Shaping a minibinder against an Hpt domain protein

The starting design was a helical minibinder of 87 residues that rested its third and fourth helices against an Hpt domain-containing protein from Anaerovibrio slackiae. Every structure described here was modelled, and every effect on binding came from computation rather than experiment.

The target sequence: MRFQAAAMAGNFSAVAQVIVRGLFWGCFAEVFDMSALTDKLAAYGCNIDEAMGRFLNNEAFYAKCYGKFVADKSFARLGEALQAGDVKGAFEAAHDLKGISANMGITPVYELIVGMVEVLRAGRMPEDAMETYQRLMEMHADLESFAG

The starting binder: MFEFELKALKDLSPEAREEIAKVLEKQKKIVEEESKKASSFGDELKLYLNKAQTFKEELDELGVELSDEEKEEAILEFQKYMNKLIN

This is the structural model for those sequences.
């Protein structure tokens, strides 16, 4: 059953272009099921409708950016910086993840780390930094699983 | 490089086509210049989303009135361009 085209029948031209771009892009990665991804993200507490507005409702572009997000090196860099006591490096990594999560409507990540970013901006290491990071990486695993 | 974008614009009125093409070329040039300065995915994403919003605003401010269909076609062309920018 080819669910993707039928489920998106409301905008034929946009759907056809999304499918073509997805196939061309997806030769390197597994096919993203956009309806399943957005359903999972909404259930996870993400503000997907708001984010899609910023993306001009370009679901293929959102999916491509989502892949880049879950693969972003800042997840590992944050952990490394926190363990090293490197406040500046931790700030840079956490601030990057905060910005991406805000832009993509990944609200649970944003809300988890926004306080940490502010403590790091002030030049201090958060007392709960490693606990927060552990929760972040649990979220990261969930987010990876939603892509396929 | 405009052939791909101009093909999608052929169904527009001549006046609307010219104005949309100016906006598309302006935004493409800005994104190409600023993307060379981006050092992270977060910086690139912020740039693209800001330019998407700017593009939408410029369409609403054109000196020629565009139908909803004409605006949708212009947005689709910009989206094709954006999809090429993130690999």
């Amino acid at each position: 059953m080819r669910f993707q085209a039928a489920a998106m029948a409301g905008n034929f031209s946009a759907v056809a272009q999304v499918i073509v771009r997805g196939l061309f892009w997806g030769c390197f990665a597994e096919v993203f099921d956009m309806s399943a991804l957005t359903d999972k993200l909404a259930a996870y507490g993400c503000n997907i409708d708001e984010a899609m507005g910023r993306f001009l409702n370009n679901e293929a572009f959102y999916a491509k950016c989502y892949g880049k997000f879950v693969a972003d090196k800042s997840f590992a860099r944050l952990g490394e910086a926190l363990q090293a006591g490197d406040v500046k490096g931790a700030f840079e990594a956490a601030h990057d993840l905060k910005g991406i999560s805000a832009n993509m409507g990944i609200t649970p990540v944003y809300e988890l780390i926004v306080g940490m970013v502010e403590v790091l901006r002030a030049g201090r290491m958060p007392e709960d930094a490693m606990e927060t990071y552990q929760r972040l990486m649990e979220m990261h695993a969930d987010l990876e699983s939603f892509a396929g | 490089m405009f052939e791909f974008e101009l093909k999608a614009l052929k169904d527009l009125s001549p006046e609307a086509r010219e104005e949309i093409a100016k906006v598309l070329e302006k935004q493409k040039k800005i994104v190409e210049e600023e993307s060379k300065k981006a050092s992270s995915f977060g910086d690139e994403l912020k740039l693209y989303l800001n330019k998407a919003q700017t593009f939408k605003e410029e369409l609403d401010e054109l000196g020629v009135e565009l139908s909803d269909e004409e605006k949708e076609e212009a947005i689709l062309e910009f989206q094709k361009y954006m999809n090429k920018l993130i690999n």

From the binder's third helix, Phe41 lay among the target's Cys65, Lys68, Phe69 and Ile100, while Leu45 met its Phe55, Ile100, Asn103 and Met104. Further along, Tyr48, Leu49 and Ala52 reached the target's Phe61, Phe55 and Leu56, respectively. The fourth helix set Ile75 against the target's Leu56, and Asn83 and Ile86 against its Phe61 and Lys64. Each round made replacements in the best binder so far, which we will call the working design.

We begin with L49M/N87Y. The binder's Leu49 had rested on the target's Phe55 and Asn103, and its Asn87 had grazed Lys64 and Lys68. Against the target, the pair made for a worse predicted binder and was dropped. Met49 added the target's Arg54 to its neighbours and Tyr87 leaned on Lys64, so extra contact was no guarantee of improvement. Either replacement could have been responsible.

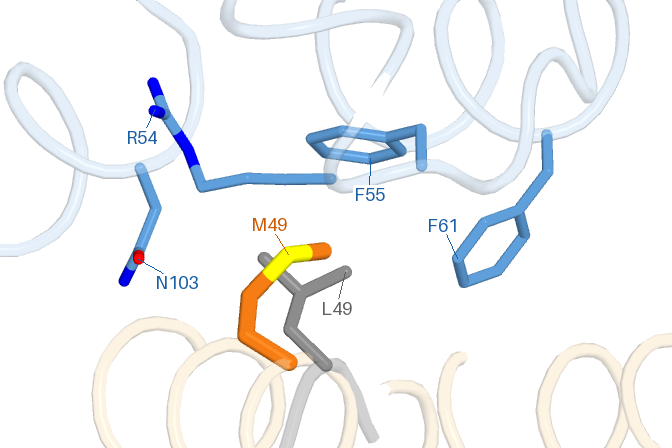
L49M beside the target's Arg54, Phe55 and Asn103, with the old side chain gray, the new one orange and target residues blue. These views use one predicted model apiece and draw its polar contacts as dashes; a bond that most other predictions lack is treated as absent in the text.

Next came G42N, where the binder's glycine had only brushed the target's Asp96 and Ile100. Our model suggested that recognition was essentially unaffected, and the glycine stayed. Asn42 hydrogen-bonded to Asp96 and to the backbone of Ile100. Perhaps those bonds merely repaid the cost of stripping water from a polar side chain.

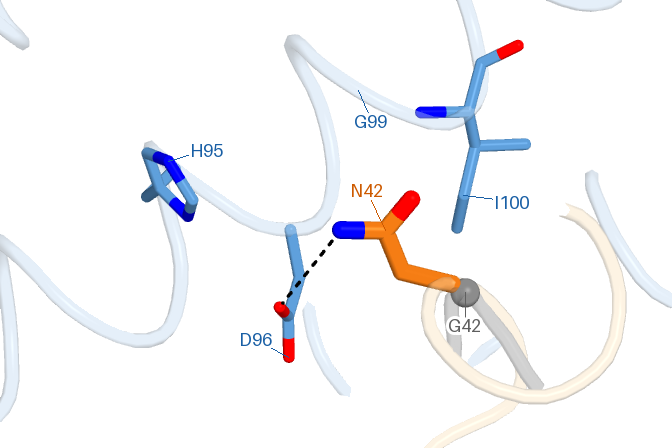
G42N near the target's Asp96, Gly99 and Ile100.

F41M exchanged the binder ring that sat among the target's Cys65, Lys68, Phe69 and Ile100. Predicted affinity fell far below that of the working design, and the model could no longer place the binder reliably. Methionine is hydrophobic but flexible, which suggests that this site needed the broad, rigid face of phenylalanine.

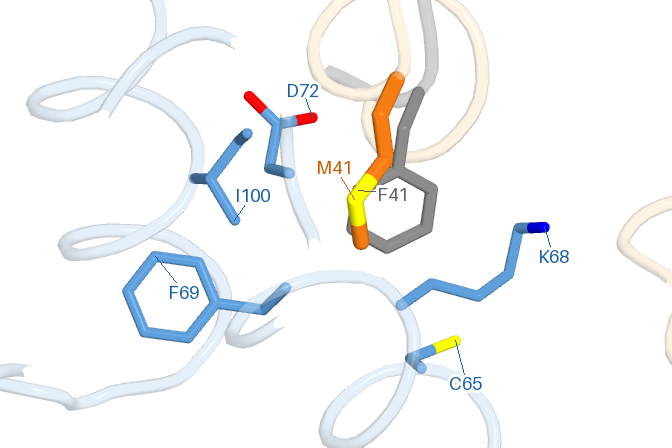
F41M among the target's Cys65, Lys68, Phe69 and Ile100.

L49F, on its own, enlarged the binder leucine lying against the target's Phe55 and Asn103. It made for a worse binder in the model and was set aside. Like methionine before it, the ring kept both neighbours and reached Arg54. The contacts did not explain the loss, though leucine's shape may simply have fitted better.

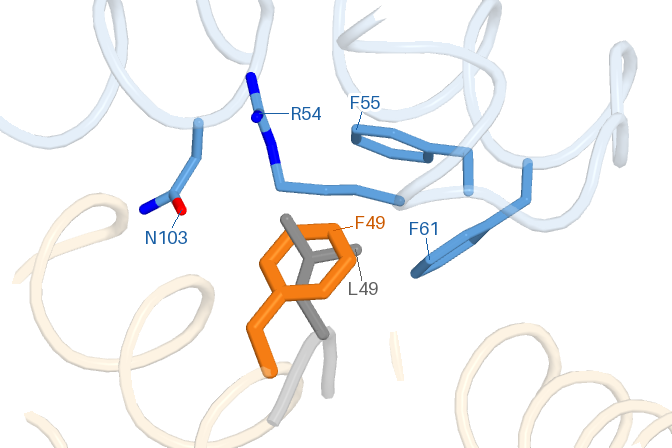
L49F beside the target's Arg54, Phe55 and Asn103.

F41I/L76P returned to the binder ring beside the target's Phe69 and also changed Leu76, which had no lasting contact. Our model suggested that recognition was severely hindered, with no dependable arrangement of the two proteins. Isoleucine lacks the ring and proline can disrupt a helix, so either was a plausible cause.

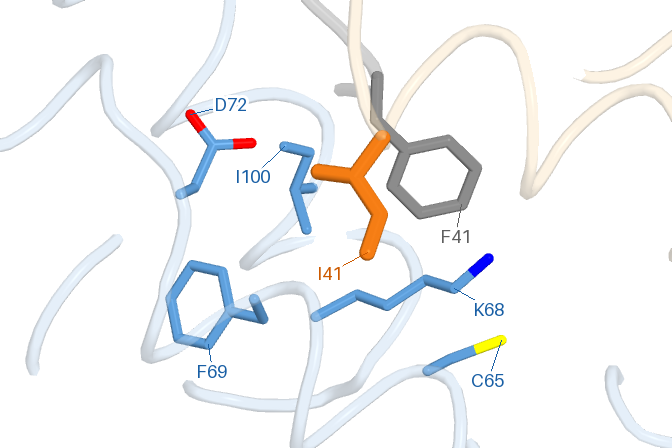
F41I among the target's Cys65, Lys68, Phe69 and Ile100.

G42V/L76R combined replacements at the binder's glycine, next to the target's Asp96 and Ile100, and at its unengaged Leu76. Computed affinity dropped steeply, and the binding mode became uncertain. Since asparagine had fitted at position 42, size alone seemed an unlikely explanation. Valine's branching or the new charge at 76 might have been to blame.

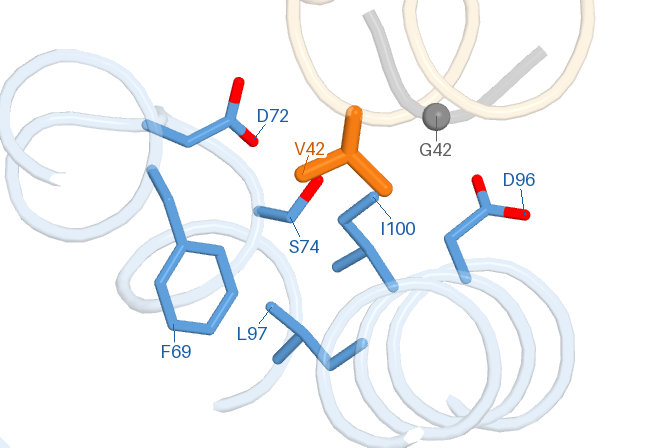
G42V near the target's Phe69, Asp96 and Ile100.

F41H put a different ring where the binder's phenylalanine had met the target's Cys65, Lys68, Phe69 and Ile100. The result was a far worse predicted binder, with no trustworthy placement. Histidine is smaller and more polar, so being aromatic was apparently not enough in these largely nonpolar surroundings.

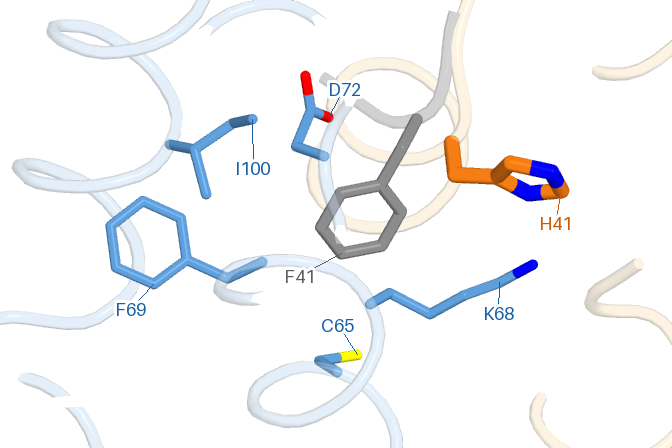
F41H laid onto the earlier design's pose, with the target's Cys65, Lys68, Phe69 and Ile100.

L45P/K46A altered adjacent binder residues. Leu45 had nestled against the target's Phe55, Ile100, Asn103 and Met104, while Lys46 had just skimmed Asn103. Our model suggested a large loss of recognition and offered no convincing complex. Proline would both remove the leucine's bulk and strain the helix, making it the likelier culprit, although it was not tested alone.

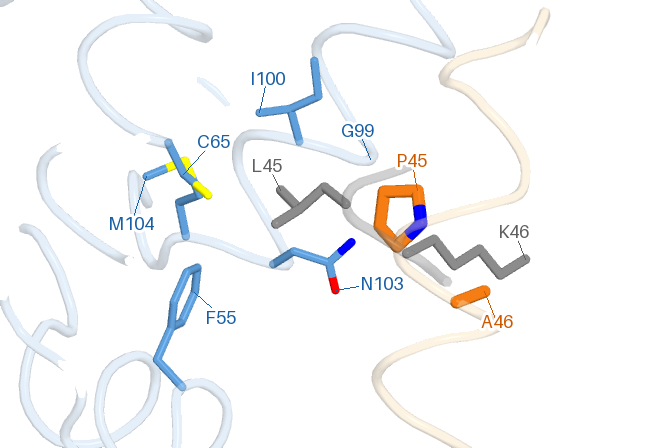
L45P/K46A laid onto the earlier design's pose, with the target's Phe55, Ile100, Asn103 and Met104.

F78I changed a residue of the binder's fourth helix that had no regular contact with the target. Predicted affinity diminished, leaving the starting sequence as the working design. Ile78 did not engage the target either, so any explanation was indirect, perhaps involving the binder's own core.

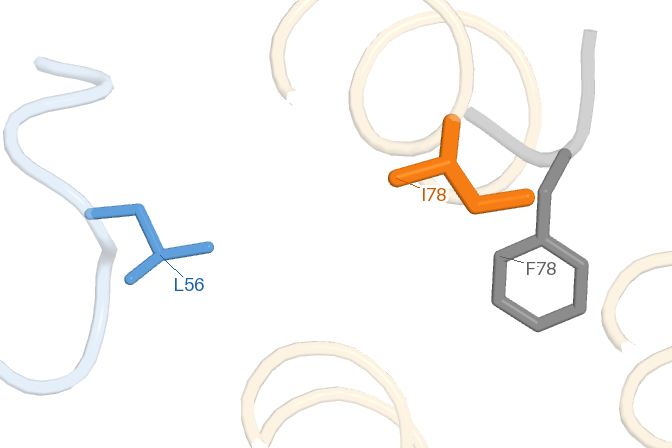
F78I with the target's Leu56.

F41Q/N83A replaced the binder ring near the target's Phe69 together with Asn83, which had touched Phe61 and made a backbone hydrogen bond to Lys64. The pair made for a far worse modelled binder whose position was unresolved. The failure matched the other variants lacking Phe41, but the share due to Ala83 was unknown.

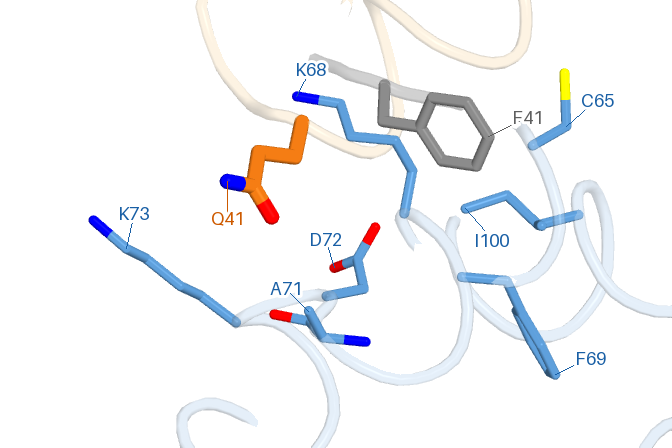
F41Q among the target's Cys65, Lys68, Phe69 and Ile100.

Q53H involved a glutamine on the binder's third helix that had no consistent partner. Our model suggested that it enhanced recognition, and this became the working design. His53 hydrogen-bonded to the backbone of the target's Arg54 and lay against its Leu56, a double role that suits a flat, polar ring and probably explained the gain. Elsewhere, the binder's Ser40 and the backbone of Gly42 bonded to the target's Asp96, and Gln79 to its Asn58. The binder's Ile75 lost the target's Leu56, and Ile86 lost its bond to Lys64.

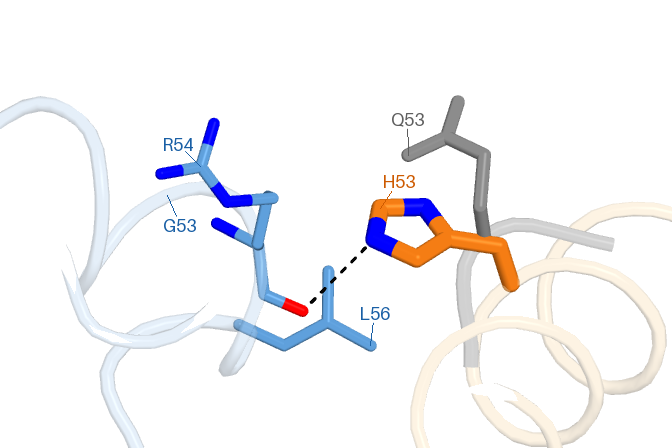
Q53H beside the target's Gly53, Arg54 and Leu56.

E44D shortened a binder side chain that had no persistent contact with the target. Predicted affinity fell sharply, and glutamate was retained. Asp44 found no partner either, but the binder's Gly42, Leu45 and Leu49 lost contacts with the target's Asp96, Cys65 and Arg54, respectively. Aspartate is less comfortable in a helix and may have unsettled the whole segment.

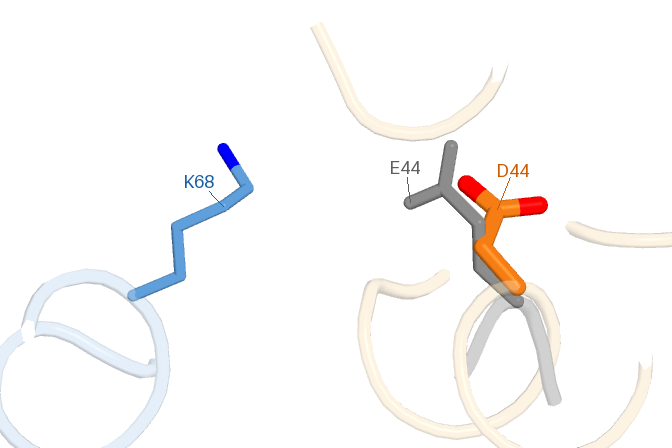
E44D with the target's Lys68.

S40P replaced the binder's loop serine, which hydrogen-bonded to the target's Asp96. It made for a far worse predicted binder that the model could not position with confidence. Proline removes the hydroxyl but also constrains the backbone, and this round could not separate those effects.

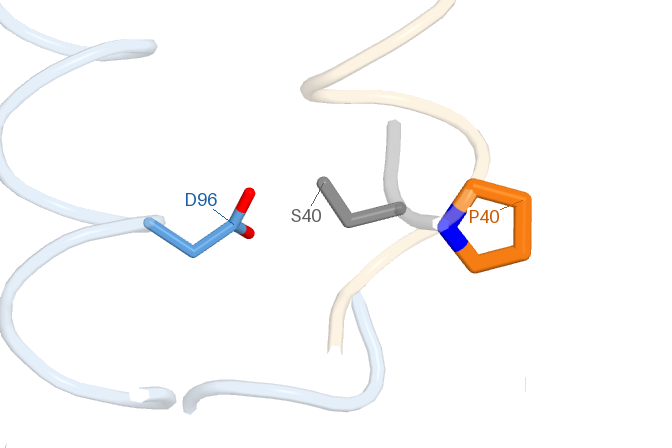
S40P with the target's Asp96.

I86L rearranged a binder side chain that now touched the target's Phe61, Lys64 and Lys68, with a backbone hydrogen bond to Lys68. Our model suggested enhanced recognition, and it joined His53 in the working design. Leu86 left Phe61, stayed against both lysines and shifted the backbone bond to Lys64. Lysine has a long hydrocarbon stem, and leucine may have suited those stems, or the end of its own helix, better.

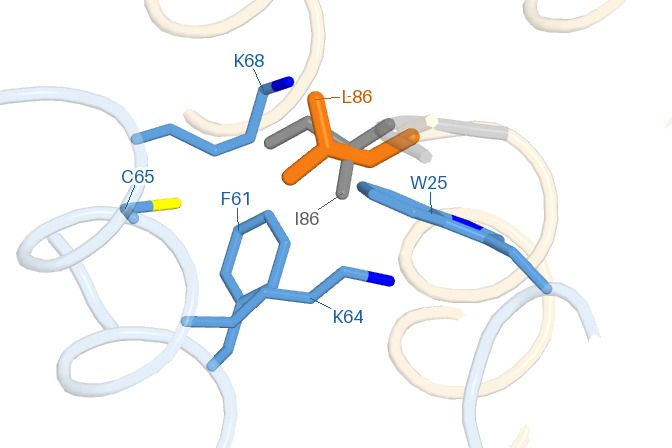
I86L near the target's Phe61, Lys64 and Lys68.

L49I/L85Y changed the binder's Leu49, by then against the target's Arg54, Phe55 and Asn103, and its Leu85, which made no sustained contact. Computed affinity diminished, and neither was kept. Ile49 had the same neighbours and Tyr85 gained none, while the binder's His53 settled against the target's Arg54 and Asn83 left its Phe61. This fitted a preference for leucine at 49 without isolating it.

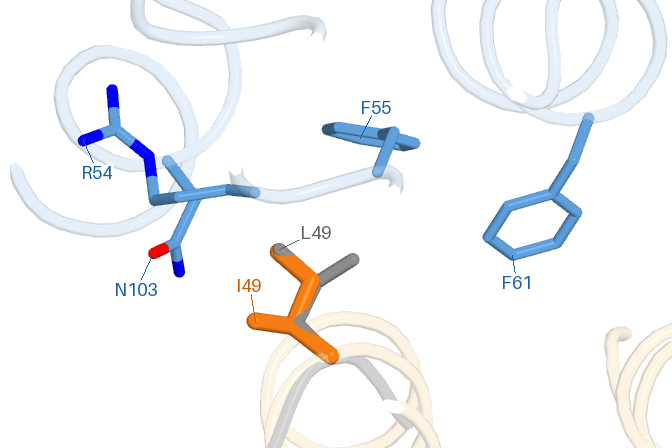
L49I beside the target's Arg54, Phe55 and Asn103.

L45V trimmed the binder leucine surrounded by the target's Phe55, Cys65, Ile100, Asn103 and Met104. By itself it made for a far worse predicted binder, with no reliable binding mode. Valine is hydrophobic too, but probably lacked the reach to fill this patch, and it favors helices less.

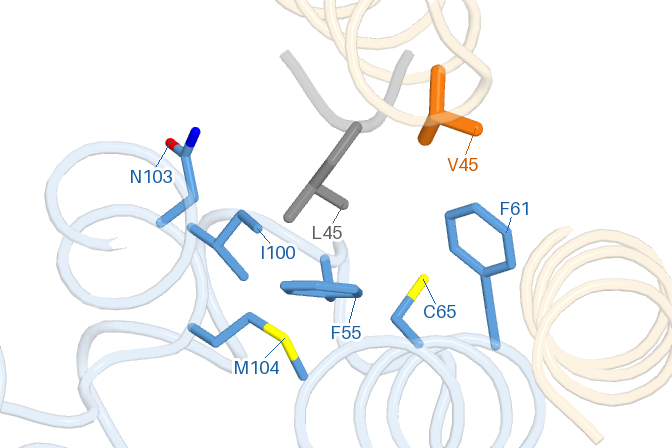
L45V laid onto the earlier design's pose, with the target's Phe55, Cys65, Ile100 and Met104.

L86N put an amide where the binder's leucine had lain along the target's Lys64 and Lys68. Our model suggested that recognition was greatly hindered, so leucine stayed. Asn86 only grazed the target's Phe61 and Lys68, and the binder's Asn83 lost a hydrogen bond to Lys64. Despite the nearby charges, this position appeared to need a nonpolar side chain.

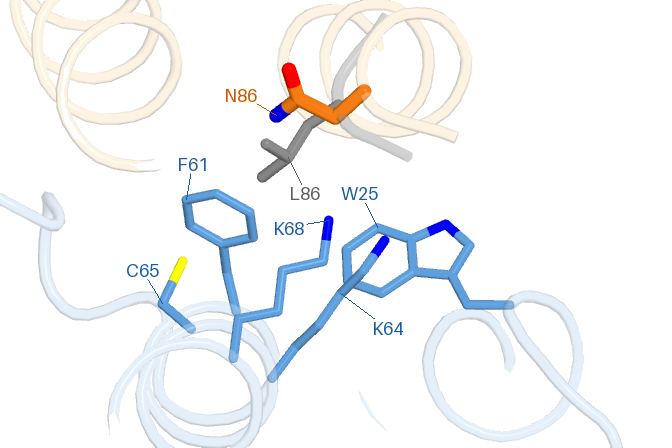
L86N near the target's Phe61, Lys64 and Lys68.

S40Y gave a large side chain to the binder position that bonded to the target's Asp96. Predicted affinity was about the same, and serine was kept. Tyr40 bonded to the target's Glu92 instead and rested on Asp96, while the binder's Phe41 lost touch with the target's Phe69. The serine's particular bond thus seemed replaceable, hinting that proline had failed through its rigidity or its inability to donate any hydrogen bond.

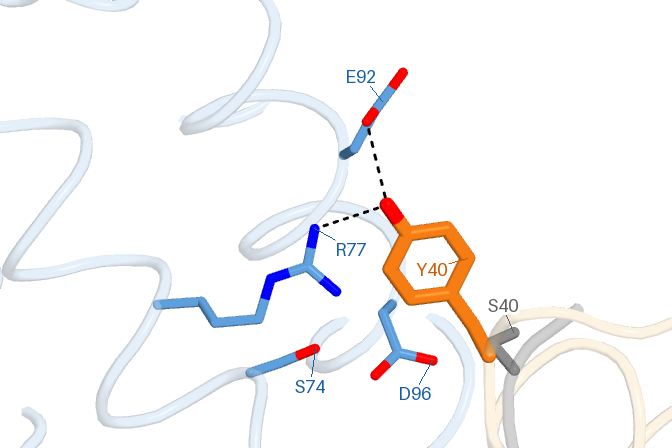
S40Y near the target's Glu92 and Asp96.

A52S/Q79H changed the binder's Ala52, in slight contact with the target's Leu56, and its Gln79, which bonded to Asn58 and the backbone of Phe55. Together they made for a better predicted binder and were carried forward. Ser52 remained marginal, while His79 gave up the Phe55 bond, kept the one to Asn58 and reached Phe61. The binder's Ile75 regained the target's Leu56, Met82 met Phe61, and Leu86 made a backbone bond to Lys68, though Asn83 lost its Phe61 contact and its bonds to Lys64. The histidine ring was a plausible source of the gain, but neither replacement was tested alone.

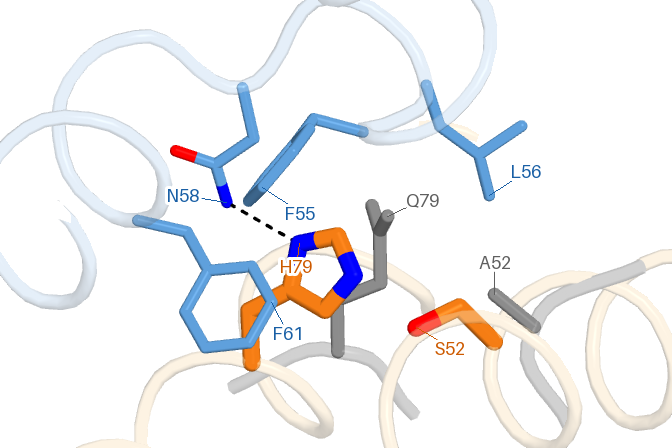
A52S/Q79H beside the target's Phe55, Leu56, Asn58 and Phe61.

That working design, carrying A52S/Q53H/Q79H/I86L, was the best overall. It had a confidently modelled interface and was predicted to bind far better than the start.

Its sequence: MFEFELKALKDLSPEAREEIAKVLEKQKKIVEEESKKASSFGDELKLYLNKSHTFKEELDELGVELSDEEKEEAILEFHKYMNKLLN

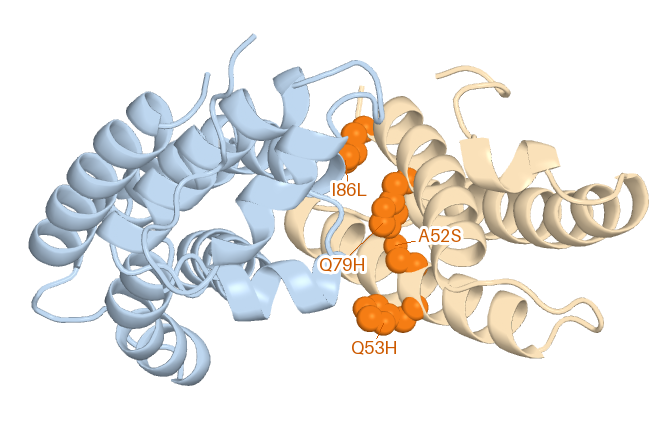
The final complex, with the target pale blue, the binder pale orange and the side chains that differ from the start as orange spheres.

So what did this target want? The predictions favored a closely fitted hydrophobic centre, with the binder's Phe41 against the target's Cys65, Lys68, Phe69 and Ile100, Leu45 against Phe55, Ile100 and Met104, and Leu49 against Phe55 and Asn103. Around it, they favored a polar ring at binder position 53 to meet the target's Arg54 backbone and Leu56, and leucine at 86 along its lysine stems. Histidine at 79, beside the target's Asn58 and Phe61, was favored in combination with Ser52.

Near the target's Asp96, the model tolerated tyrosine at binder position 40 and asparagine at 42 without rewarding either. It argued against a smaller, more flexible or more polar residue at 41, a shorter one at 45, a polar one at 86, and the prolines tried in or beside the binding helices. It also favored keeping the binder's Glu44 and Phe78, which mattered even without a lasting contact of their own.